Biochemist: The target is a PDZ domain-containing protein from Bacillales, possibly just one domain of it: MNNSKKSVMRQIVVDAPLEKVWDALTKPEHLNRWYTKNAEIDFRIGGRGYMNHGWGATTEGIFTEIDPMKFFILQNVDGDFTTITSLQKVEHGIQVTIEYKASFIGEMELSDIENMLFGTGQFLQNLKSVYETGIDHRANYWKAWIGIIHTTDHAIEGTKVVEVREGSAAAIAGIVENDIVVGIDGVAIWDHASFERAVNEKAPDSTAILTIRRNKEKLQVGCRVEAYPVTY

The starting design is an 87-residue minibinder: SEEDRERFEEIIEFLEFLRRRVRSMPFPGNSIILILKFLREAAGLLDEEDRERSLELIDEFENKVDNGDEDWQDALDEAIEFLESLR

Structure prediction before any mutation:
Amino acid sequence: MNNSKKSVMRQIVVDAPLEKVWDALTKPEHLNRWYTKNAEIDFRIGGRGYMNHGWGATTEGIFTEIDPMKFFILQNVDGDFTTITSLQKVEHGIQVTIEYKASFIGEMELSDIENMLFGTGQFLQNLKSVYETGIDHRANYWKAWIGIIHTTDHAIEGTKVVEVREGSAAAIAGIVENDIVVGIDGVAIWDHASFERAVNEKAPDSTAILTIRRNKEKLQVGCRVEAYPVTY
Amino acid sequence: SEEDRERFEEIIEFLEFLRRRVRSMPFPGNSIILILKFLREAAGLLDEEDRERSLELIDEFENKVDNGDEDWQDALDEAIEFLESLR
């Protein structure tokens, strides 16, 4: 990892015509079906791309490269974060890859990278759903949480608590930094993504029983599930 | 103190970095939680009058985030700009 650019990516295969998948990634009216609340796209080299996702999150940049039906590159205003979106025909459809490149990715907290990649994966799955079946799943994404920042612990096979938001359900339940969550309601948790999926299936205001590892002991902790603070 | 001044400057630079990431990244939730933590640490280094004002701005930002209010980015800008004005 000495002198190469850091990058991370997610991908999915969409069983739809290439031209339709390209339109889904490049045209505001199509982006709005699966990804954005609204978007403003001047799709040319040097053109502005702006996406409002509907929960206060926005992305904005300039298109620096476009190869029609193959890839395009959006670079943020400061030039230090680049998103590369590419398409490749494969046996059972179109492989869509979203790759993030930035010199600071190696300096980002692992929890932030994992959260970004989980969100990217969820929306790529929604792209697939909308264009294969017509079903938009966005209303079910990030409806619930407990108020922790966490990252995969490969040694224990769980997700390690990095930060607990003050006043959160996790804080009230007595969850602390360095706890490793290994289960929720008897379902195994082995990484960041498995935790996020399990919490997404819980109703806000319900109670979850977390199995955690703390100081080499397993504990059961009852924790209220909150509504996620940023809605879709 | 001299240590407090150095820490305050360090936090401001990190907040500016986090703000740029939040504006570039599609999934800013973890960064928002970190921003809240560092905003409060910076406010804690201020004398009482400036601290009270900073905390009011931080509380407004947090309330907008918690209520799903889409103009939370404006509230964030205001909170950071107040701290920057005190450098």
């Amino acid at each position: 990892m000495n002198n190469s650019k850091k990058s991370v990516m997610r991908q999915i295969v969409v069983d739809a015509p290439l031209e339709k998948v390209w339109d889904a990634l490049t045209k505001p009216e199509h982006l709005n079906r699966w990804y954005t609340k609204n978007a403003e796209i001047d799709f040319r080299i040097g053109g502005r791309g702006y996406m409002n996702h509907g929960w206060g999150a926005t992305t904005e940049g300039i298109f620096t490269e476009i190869d029609p039906m193959k890839f395009f590159i959006l670079q943020n205003v400061d030039g230090d974060f680049t998103t590369i979106t590419s398409l490749q025909k494969v046996e059972h459809g179109i492989q869509v890859t979203i790759e993030y490149k930035a010199s600071f990715i190696g300096e980002m907290e692992l929890s932030d990278i994992e959260n970004m990649l989980f969100g990217t994966g969820q929306f790529l799955q929604n792209l697939k759903s909308v264009y294969e079946t017509g079903i938009d799943h966005r209303a079910n994404y990030w409806k619930a949480w407990i108020g922790i920042i966490h990252t995969t612990d490969h040694a224990i096979e769980g997700t390690k608590v990095v930060e607990v938001r003050e006043g959160s359900a996790a804080a009230i339940a007595g969850i602390v930094e360095n706890d490793i969550v290994v289960g929720i309601d008897g379902v195994a948790i082995w990484d960041h993504a498995s935790f996020e999926r399990a919490v997404n299936e819980k109703a806000p205001d319900s109670t979850a029983i977390l199995t955690i590892r703390r100081n080499k002991e397993k504990l059961q902790v009852g924790c209220r599930v909150e509504a996620y603070p940023v809605t879709y | 103190s001299e240590e407090d001044r150095e820490r305050f400057e360090e936090i401001i630079e990190f907040l500016e970095f986090l703000r740029r990431r939040v504006r570039s990244m599609p999934f800013p939730g973890n960064s928002i939680i970190l921003i809240l933590k560092f905003l409060r640490e910076a406010a804690g280094l201020l004398d009482e009058e400036d601290r009270e004002r900073s905390l009011e701005l931080i509380d407004e930002f947090e309330n907008k985030v918690d209520n799903g209010d889409e103009d939370w980015q404006d509230a964030l800008d205001e909170a950071i700009e107040f701290l920057e004005s005190l450098r």

Where do they meet?

Structural biologist: Every structure and effect here comes from a computed prediction of the interface, not a measurement. The binder has four helices, and the loop after the first sets M25 and F27 against a largely hydrophobic target surface that includes F81, M116, F123 and W142. Helix 1 lies by target F104 and D78, and helix 2 covers target I149. Helix 3 reaches target R165, and helix 4 meets target G56.

Biochemist: With that design as the current lead, what does R21H/E62M do in the first trial?

Structural biologist: It is predicted to be strongly deleterious. Binder R21, in helix 1, normally rests against target F104 and M108 and pairs with D112, while binder E62, in helix 3, pairs with target R165. Losing two salt bridges could explain the result, but the variant cannot be placed reliably, and this trial cannot separate the mutations.

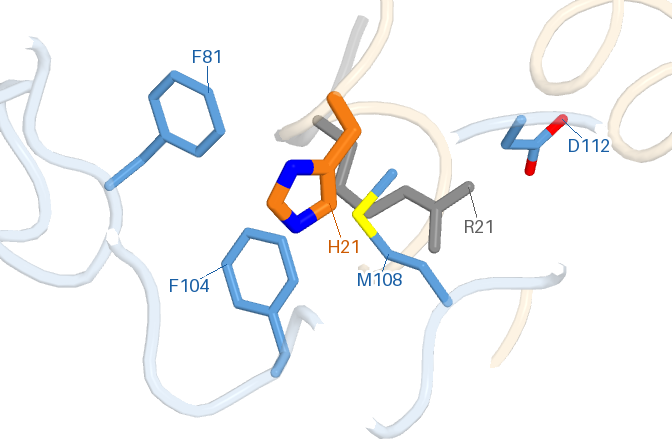
R21H laid onto the earlier pose, with the old side chain gray, the new one orange, and target F81, F104, M108 and D112 blue. The close-ups each come from a single predicted structure, whose polar contacts are dashed; some don't hold up in repeat predictions, and the text doesn't count them.

Biochemist: What about P26M/N30F?

Structural biologist: Predicted binding is much weaker, with no dependable placement. The binder's loop residue P26 only grazes the target, but N30, in helix 2, hydrogen-bonds to the backbone of target S111 and touches D112, N115 and I149. Phenylalanine cannot make that side-chain bond, and removing proline may loosen the loop. Either could be responsible.

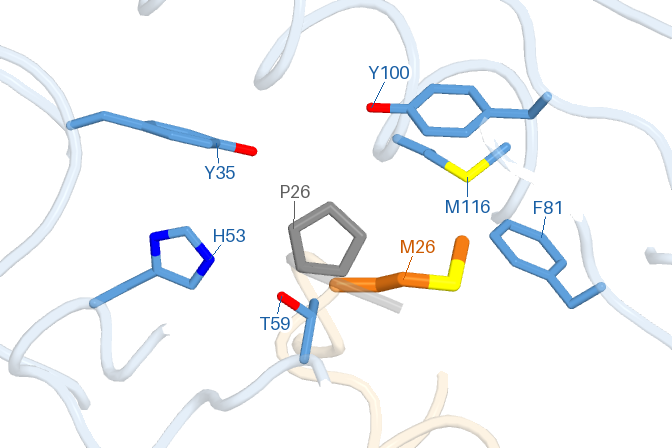
P26M laid onto the earlier pose, among target Y35, H53, T59, F81, Y100 and M116.

Biochemist: How does V65A, in helix 3, fare?

Structural biologist: It is predicted to be neutral. Alanine gives up most of valine's contact with target V230, while binder D66 settles against target P229, perhaps compensating. The mutation is not kept.

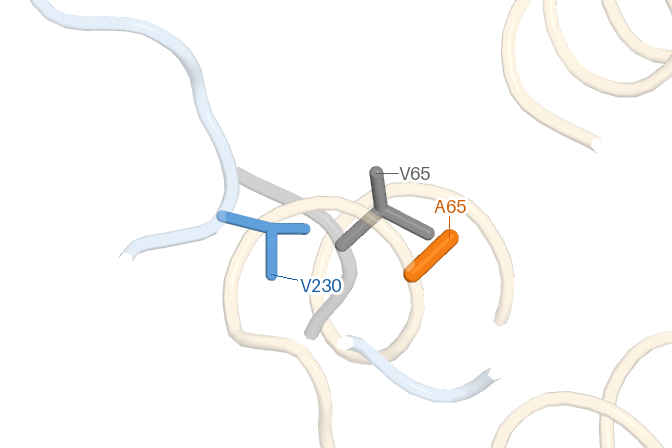
V65A beside target V230.

Biochemist: And P28L, at the start of helix 2?

Structural biologist: Predicted binding is about the same. Proline touches target A57, whereas leucine meets target D112 in a shifted pose. Binder I32 gains target W55 and G56, and binder F27 loses target W142, among other exchanges that seem to balance out. Proline stays.

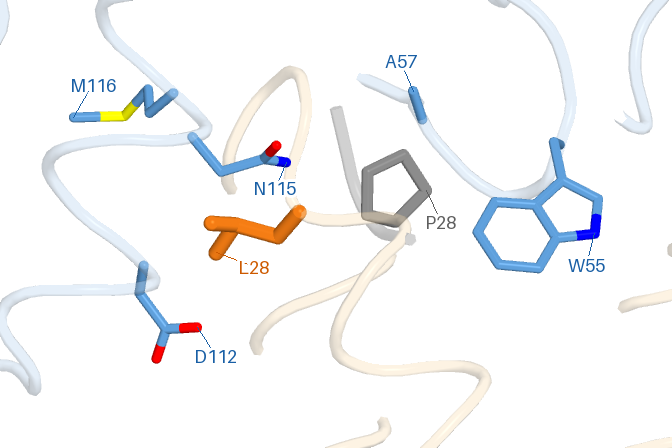
P28L with target W55, A57, D112, N115 and M116.

Biochemist: What happens with N30Q?

Structural biologist: That is predicted to be deleterious. Glutamine retains the amide and adds just one methylene, yet the binder's position becomes uncertain. I infer that the space by target S111 and N115 suits asparagine's shorter reach.

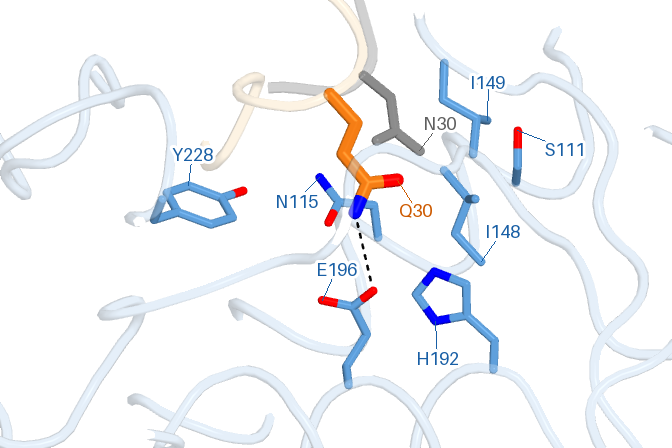
N30Q with target residues including S111, N115, I148 and I149.

Biochemist: What does D66A do in helix 3?

Structural biologist: The predicted effect is neutral. Aspartate only brushes target P229, and alanine makes a backbone hydrogen bond to target T231. Other contacts trade off, with binder L34 gaining target M108 as binder M25 loses it. The starting design remains the current lead.

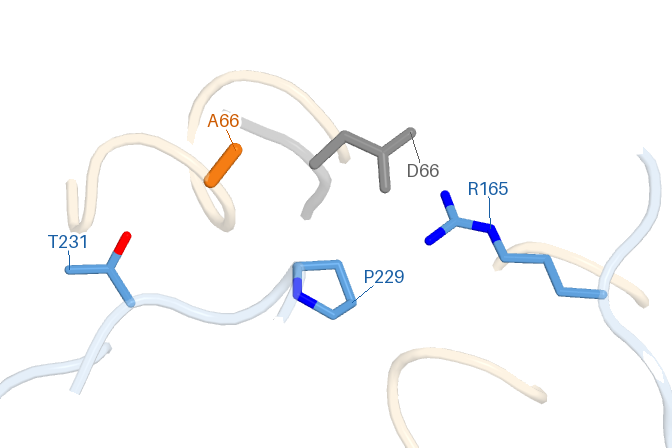
D66A near target R165, P229 and T231.

Biochemist: And R21E?

Structural biologist: Predicted binding is far weaker, and no reliable pose emerges. Glutamate would put a negative charge near target D112, arginine's partner, and offer less chain to lay against target F104 and M108. Histidine also lacks arginine's reach and dependable positive charge, so the first trial fits this reading.

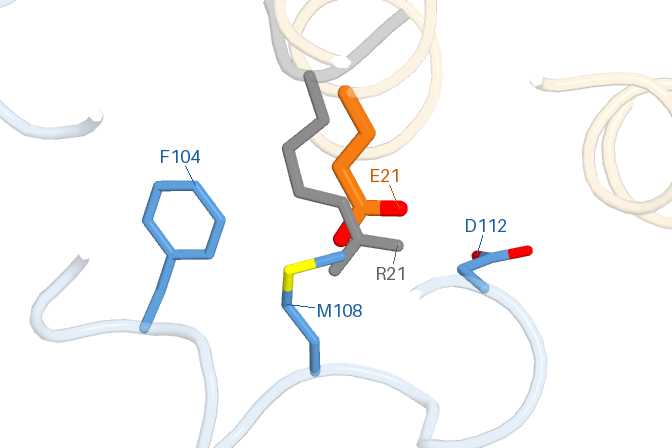
R21E with target F104, M108 and D112.

Biochemist: What comes of L39M/S54Q?

Structural biologist: The pair is predicted to be beneficial and joins the current lead. Neither position, in helices 2 and 3 respectively, holds a consistent target contact before or after. Elsewhere, binder P26 gains target H53, binder N30 hydrogen-bonds to target D112, and binder I33 reaches target R165. The effect looks indirect, and neither mutation can be credited alone.

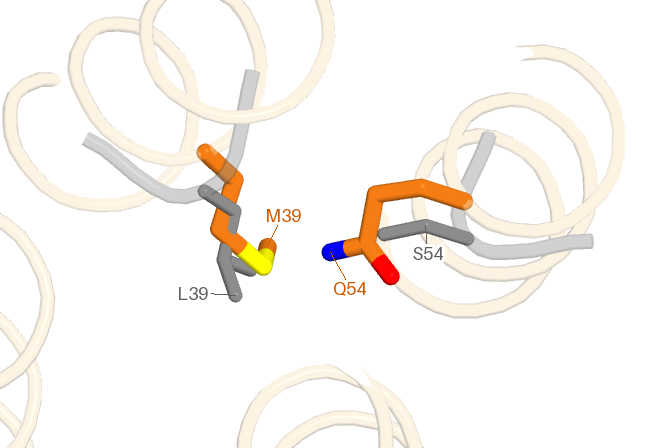
L39M/S54Q, with no target residue close enough to draw.

Biochemist: On that background, what does L55R do?

Structural biologist: Predicted binding is stronger, so it is carried forward too. Neither leucine nor arginine steadily touches the target from this helix 3 position. Binder R20 gains a salt bridge with target D80, and binder I33 meets target G147, but the contacts do not reveal how the mutation brings that about.

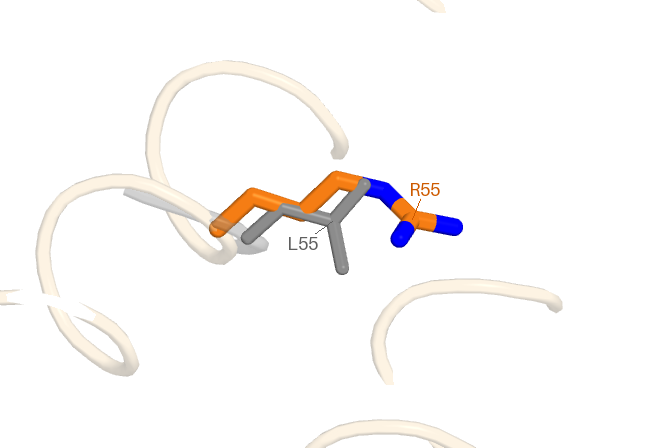
L55R, with no target residue within drawing range.

Biochemist: How about E62L?

Structural biologist: It is predicted to be strongly deleterious. Glutamate lies against target R165 and pairs with its charge, while leucine loses the contact altogether. The pose shifts, and binder I33 leaves target G147 and I148. The charge pair probably anchors this side of the interface, something the earlier methionine could not do either.

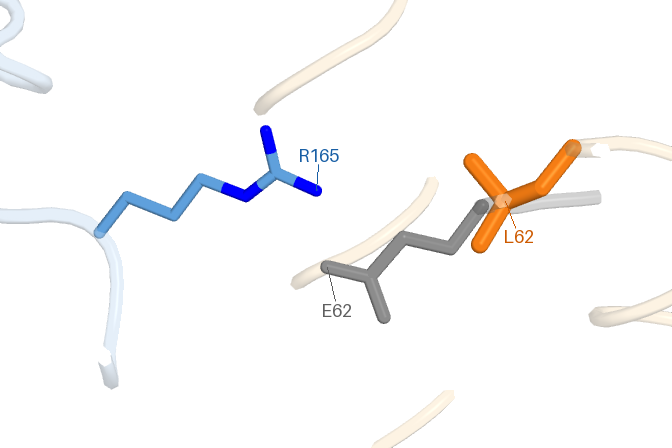
E62L with target R165.

Biochemist: And L34G, in helix 2?

Structural biologist: Predicted binding is much weaker. Leucine covers target I149, and glycine has no side chain to take over. The binder shifts, with its P28 leaving target W55 and its I33 leaving target G147 and I148. Lost hydrophobic packing and a more flexible helix may both contribute.

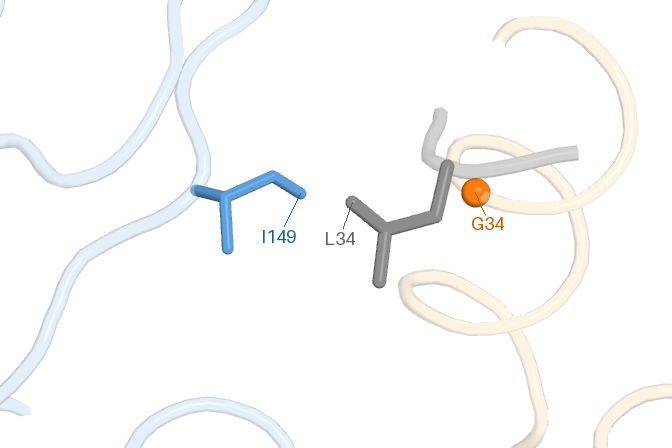
L34G with target I149.

Biochemist: What does F27G do in the loop?

Structural biologist: The mutation is predicted to be deleterious. The ring nestles against target G119, T120, F123 and W142. Glycine instead makes backbone hydrogen bonds to target N115 and Y228, which apparently cannot make up for the aromatic packing. The salt bridge from binder R20 to target D80 also disappears.

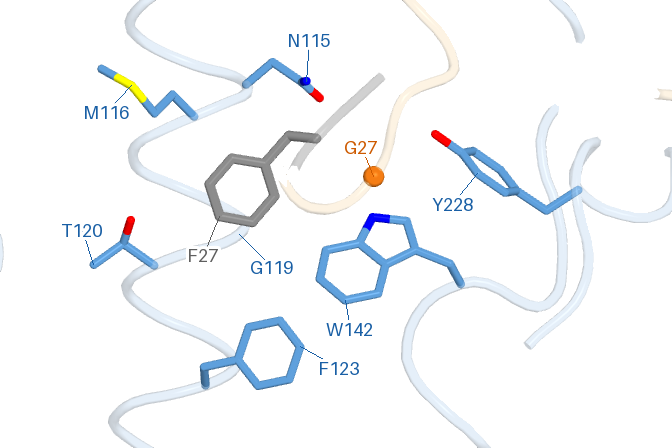
F27G among target N115, M116, G119, T120, F123, W142 and Y228.

Biochemist: What about V22I, in helix 1?

Structural biologist: Predicted binding is weaker. Valine skims target A57 and T58, and isoleucine skims only T58, so the local contacts explain little. Farther away, binder P28 and W72 lose interactions with target W55, and binder E70 loses its salt bridge to target K37.

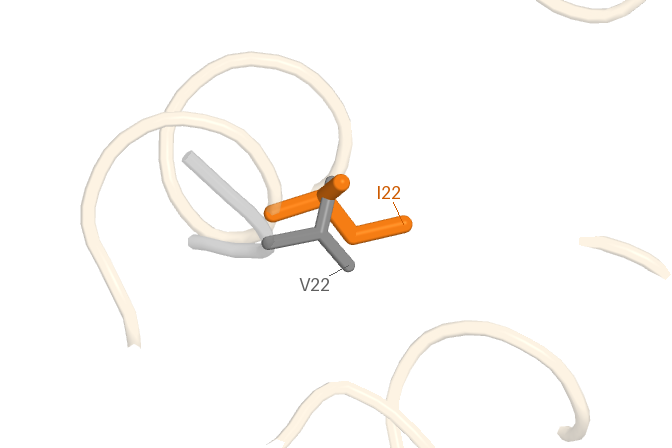
V22I, with no target residue near enough to show.

Biochemist: And W72H, in helix 4?

Structural biologist: It is predicted to be deleterious. Tryptophan lies against target W55 and G56 and hydrogen-bonds to the W55 backbone. Histidine hardly reaches either, suggesting that its smaller ring cannot span the gap to this target loop.

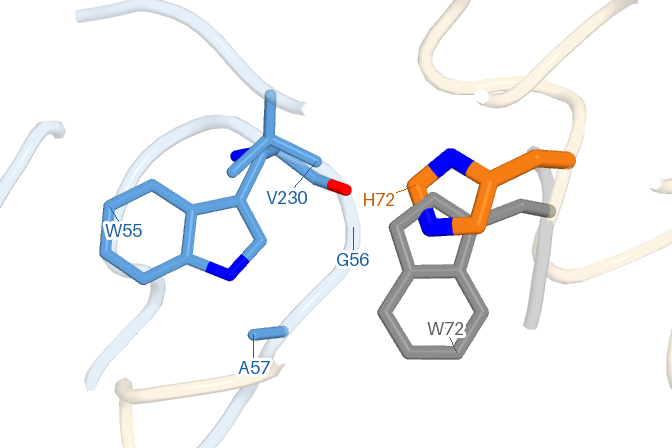
W72H near target W55, G56, A57 and V230.

Biochemist: How does the N30G/D71S trial turn out?

Structural biologist: Predicted binding is far weaker, and the pose is uncertain. In the current lead, binder N30 hydrogen-bonds to target D112 and touches N115 and I149, whereas binder D71, in helix 4, has no lasting contact. Given N30Q, I suspect the missing asparagine, though D71S may contribute.

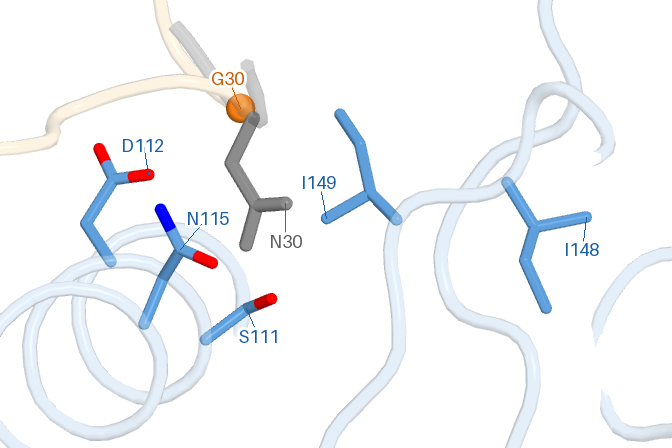
N30G with target S111, D112, N115, I148 and I149.

Biochemist: What happens with I33Y, in helix 2?

Structural biologist: The predicted effect is strongly deleterious. Isoleucine fits against target W145, G147, I148, I149 and R165, and tyrosine keeps only the last two. The pose moves, separating binder L34 from target I149 and breaking the salt bridge from binder R40 to target E166. The long, flat ring is probably a poor match for this space.

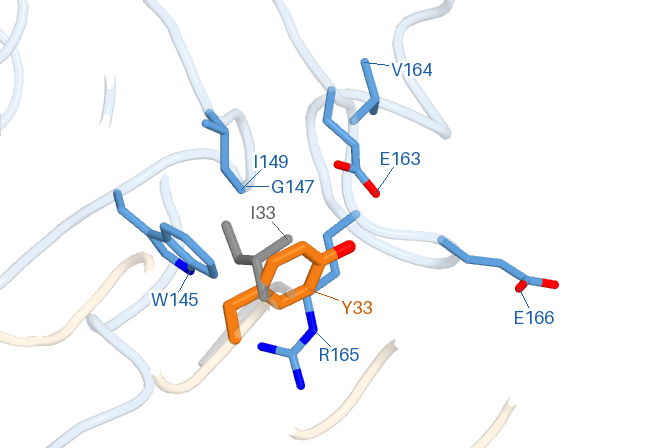
I33Y among target residues including W145, G147, I149, R165 and E166.

Biochemist: And F14L, in helix 1?

Structural biologist: It is predicted to be strongly beneficial and enters the current lead. Phenylalanine has no persistent target contact, but leucine sits against target M1 and I105. Binder F17 also gains target M1, binder P26 gains target F123, and binder M25 forms a backbone-to-backbone hydrogen bond with target T58, although binder W72 loses its packing against target W55. The smaller hydrophobic side chain may let helix 1 and the following loop settle more closely.

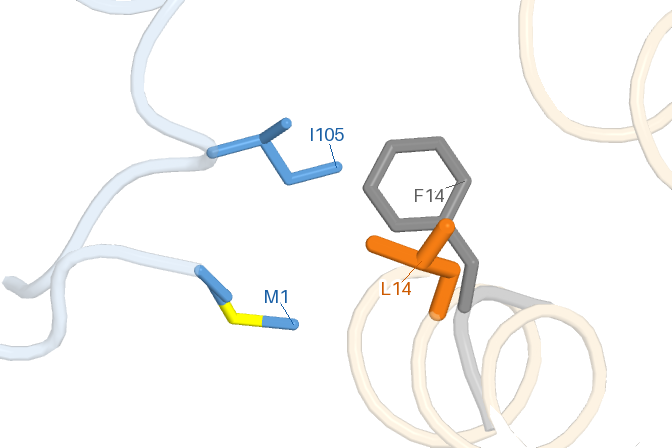
F14L with target M1 and I105.

Biochemist: What does G68Y do, in the loop between helices 3 and 4?

Structural biologist: Predicted binding is essentially unchanged, so it is not kept. Where glycine has no regular contact, tyrosine touches target W55 and P229 and hydrogen-bonds to the Y228 backbone. However, binder M25 loses its bond to target T58 and binder F27 leaves target T120, which may cancel the gain.

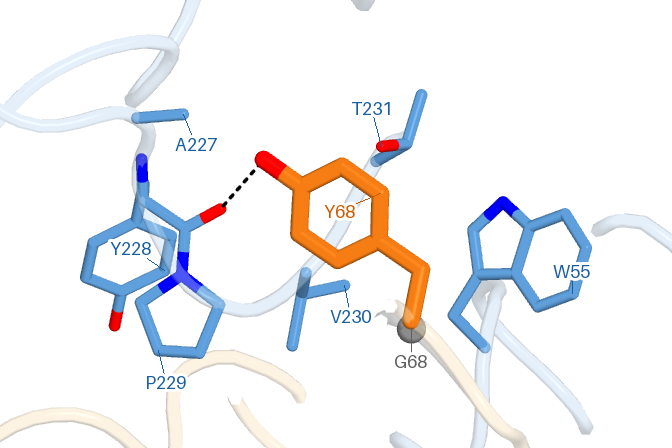
G68Y with target residues including W55, Y228 and P229.

Biochemist: Which design is best overall?

Structural biologist: The one carrying F14L/L39M/S54Q/L55R, which has a confidently modelled interface and much stronger predicted binding than the start: SEEDRERFEEIIELLEFLRRRVRSMPFPGNSIILILKFMREAAGLLDEEDRERQRELIDEFENKVDNGDEDWQDALDEAIEFLESLR

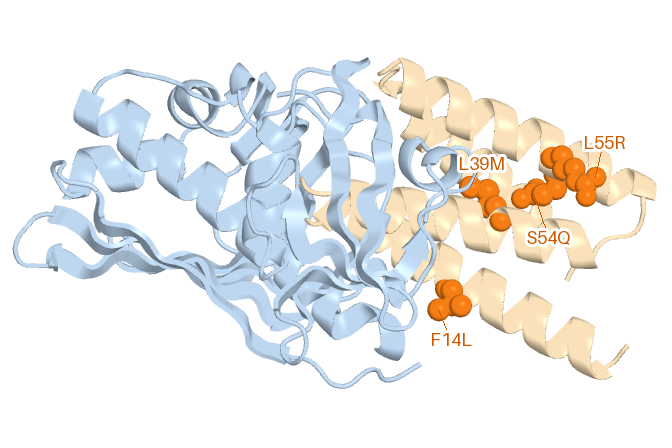
The whole final complex, with the target pale blue, the binder pale orange, and side chains that differ from the start as orange spheres.

Biochemist: So what does this target want from a binder?

Structural biologist: The predictions favor a closely fitted hydrophobic center. On the binder, that means aromatic F27 against target F123 and W142, and aliphatic I33 and L34 over target I149. To the sides, they favor leucine at binder position 14 against target M1 and I105, and the large ring of binder W72 at the target's W55 loop.

They also favor specific polar partners: the short amide of binder N30 near target D112, and acidic binder E62 opposite target R165. Arginine is preferred at binder position 21, although in the final model it meets target F81 and the S103 backbone, so its value may extend beyond the original salt bridge. Binder M39 and Q54 as a pair, and R55, are worth retaining even though their predicted benefit seems indirect.

The changes to avoid in the binder are glycine at 27 or 34, tyrosine at 33, a smaller ring at 72, an extra carbon at 22 or 30, charge reversal at 21 and loss of the acid at 62. Positions 28, 65, 66 and 68 tolerate the mutations tried, but new contacts there bring no predicted gain when others are lost in exchange.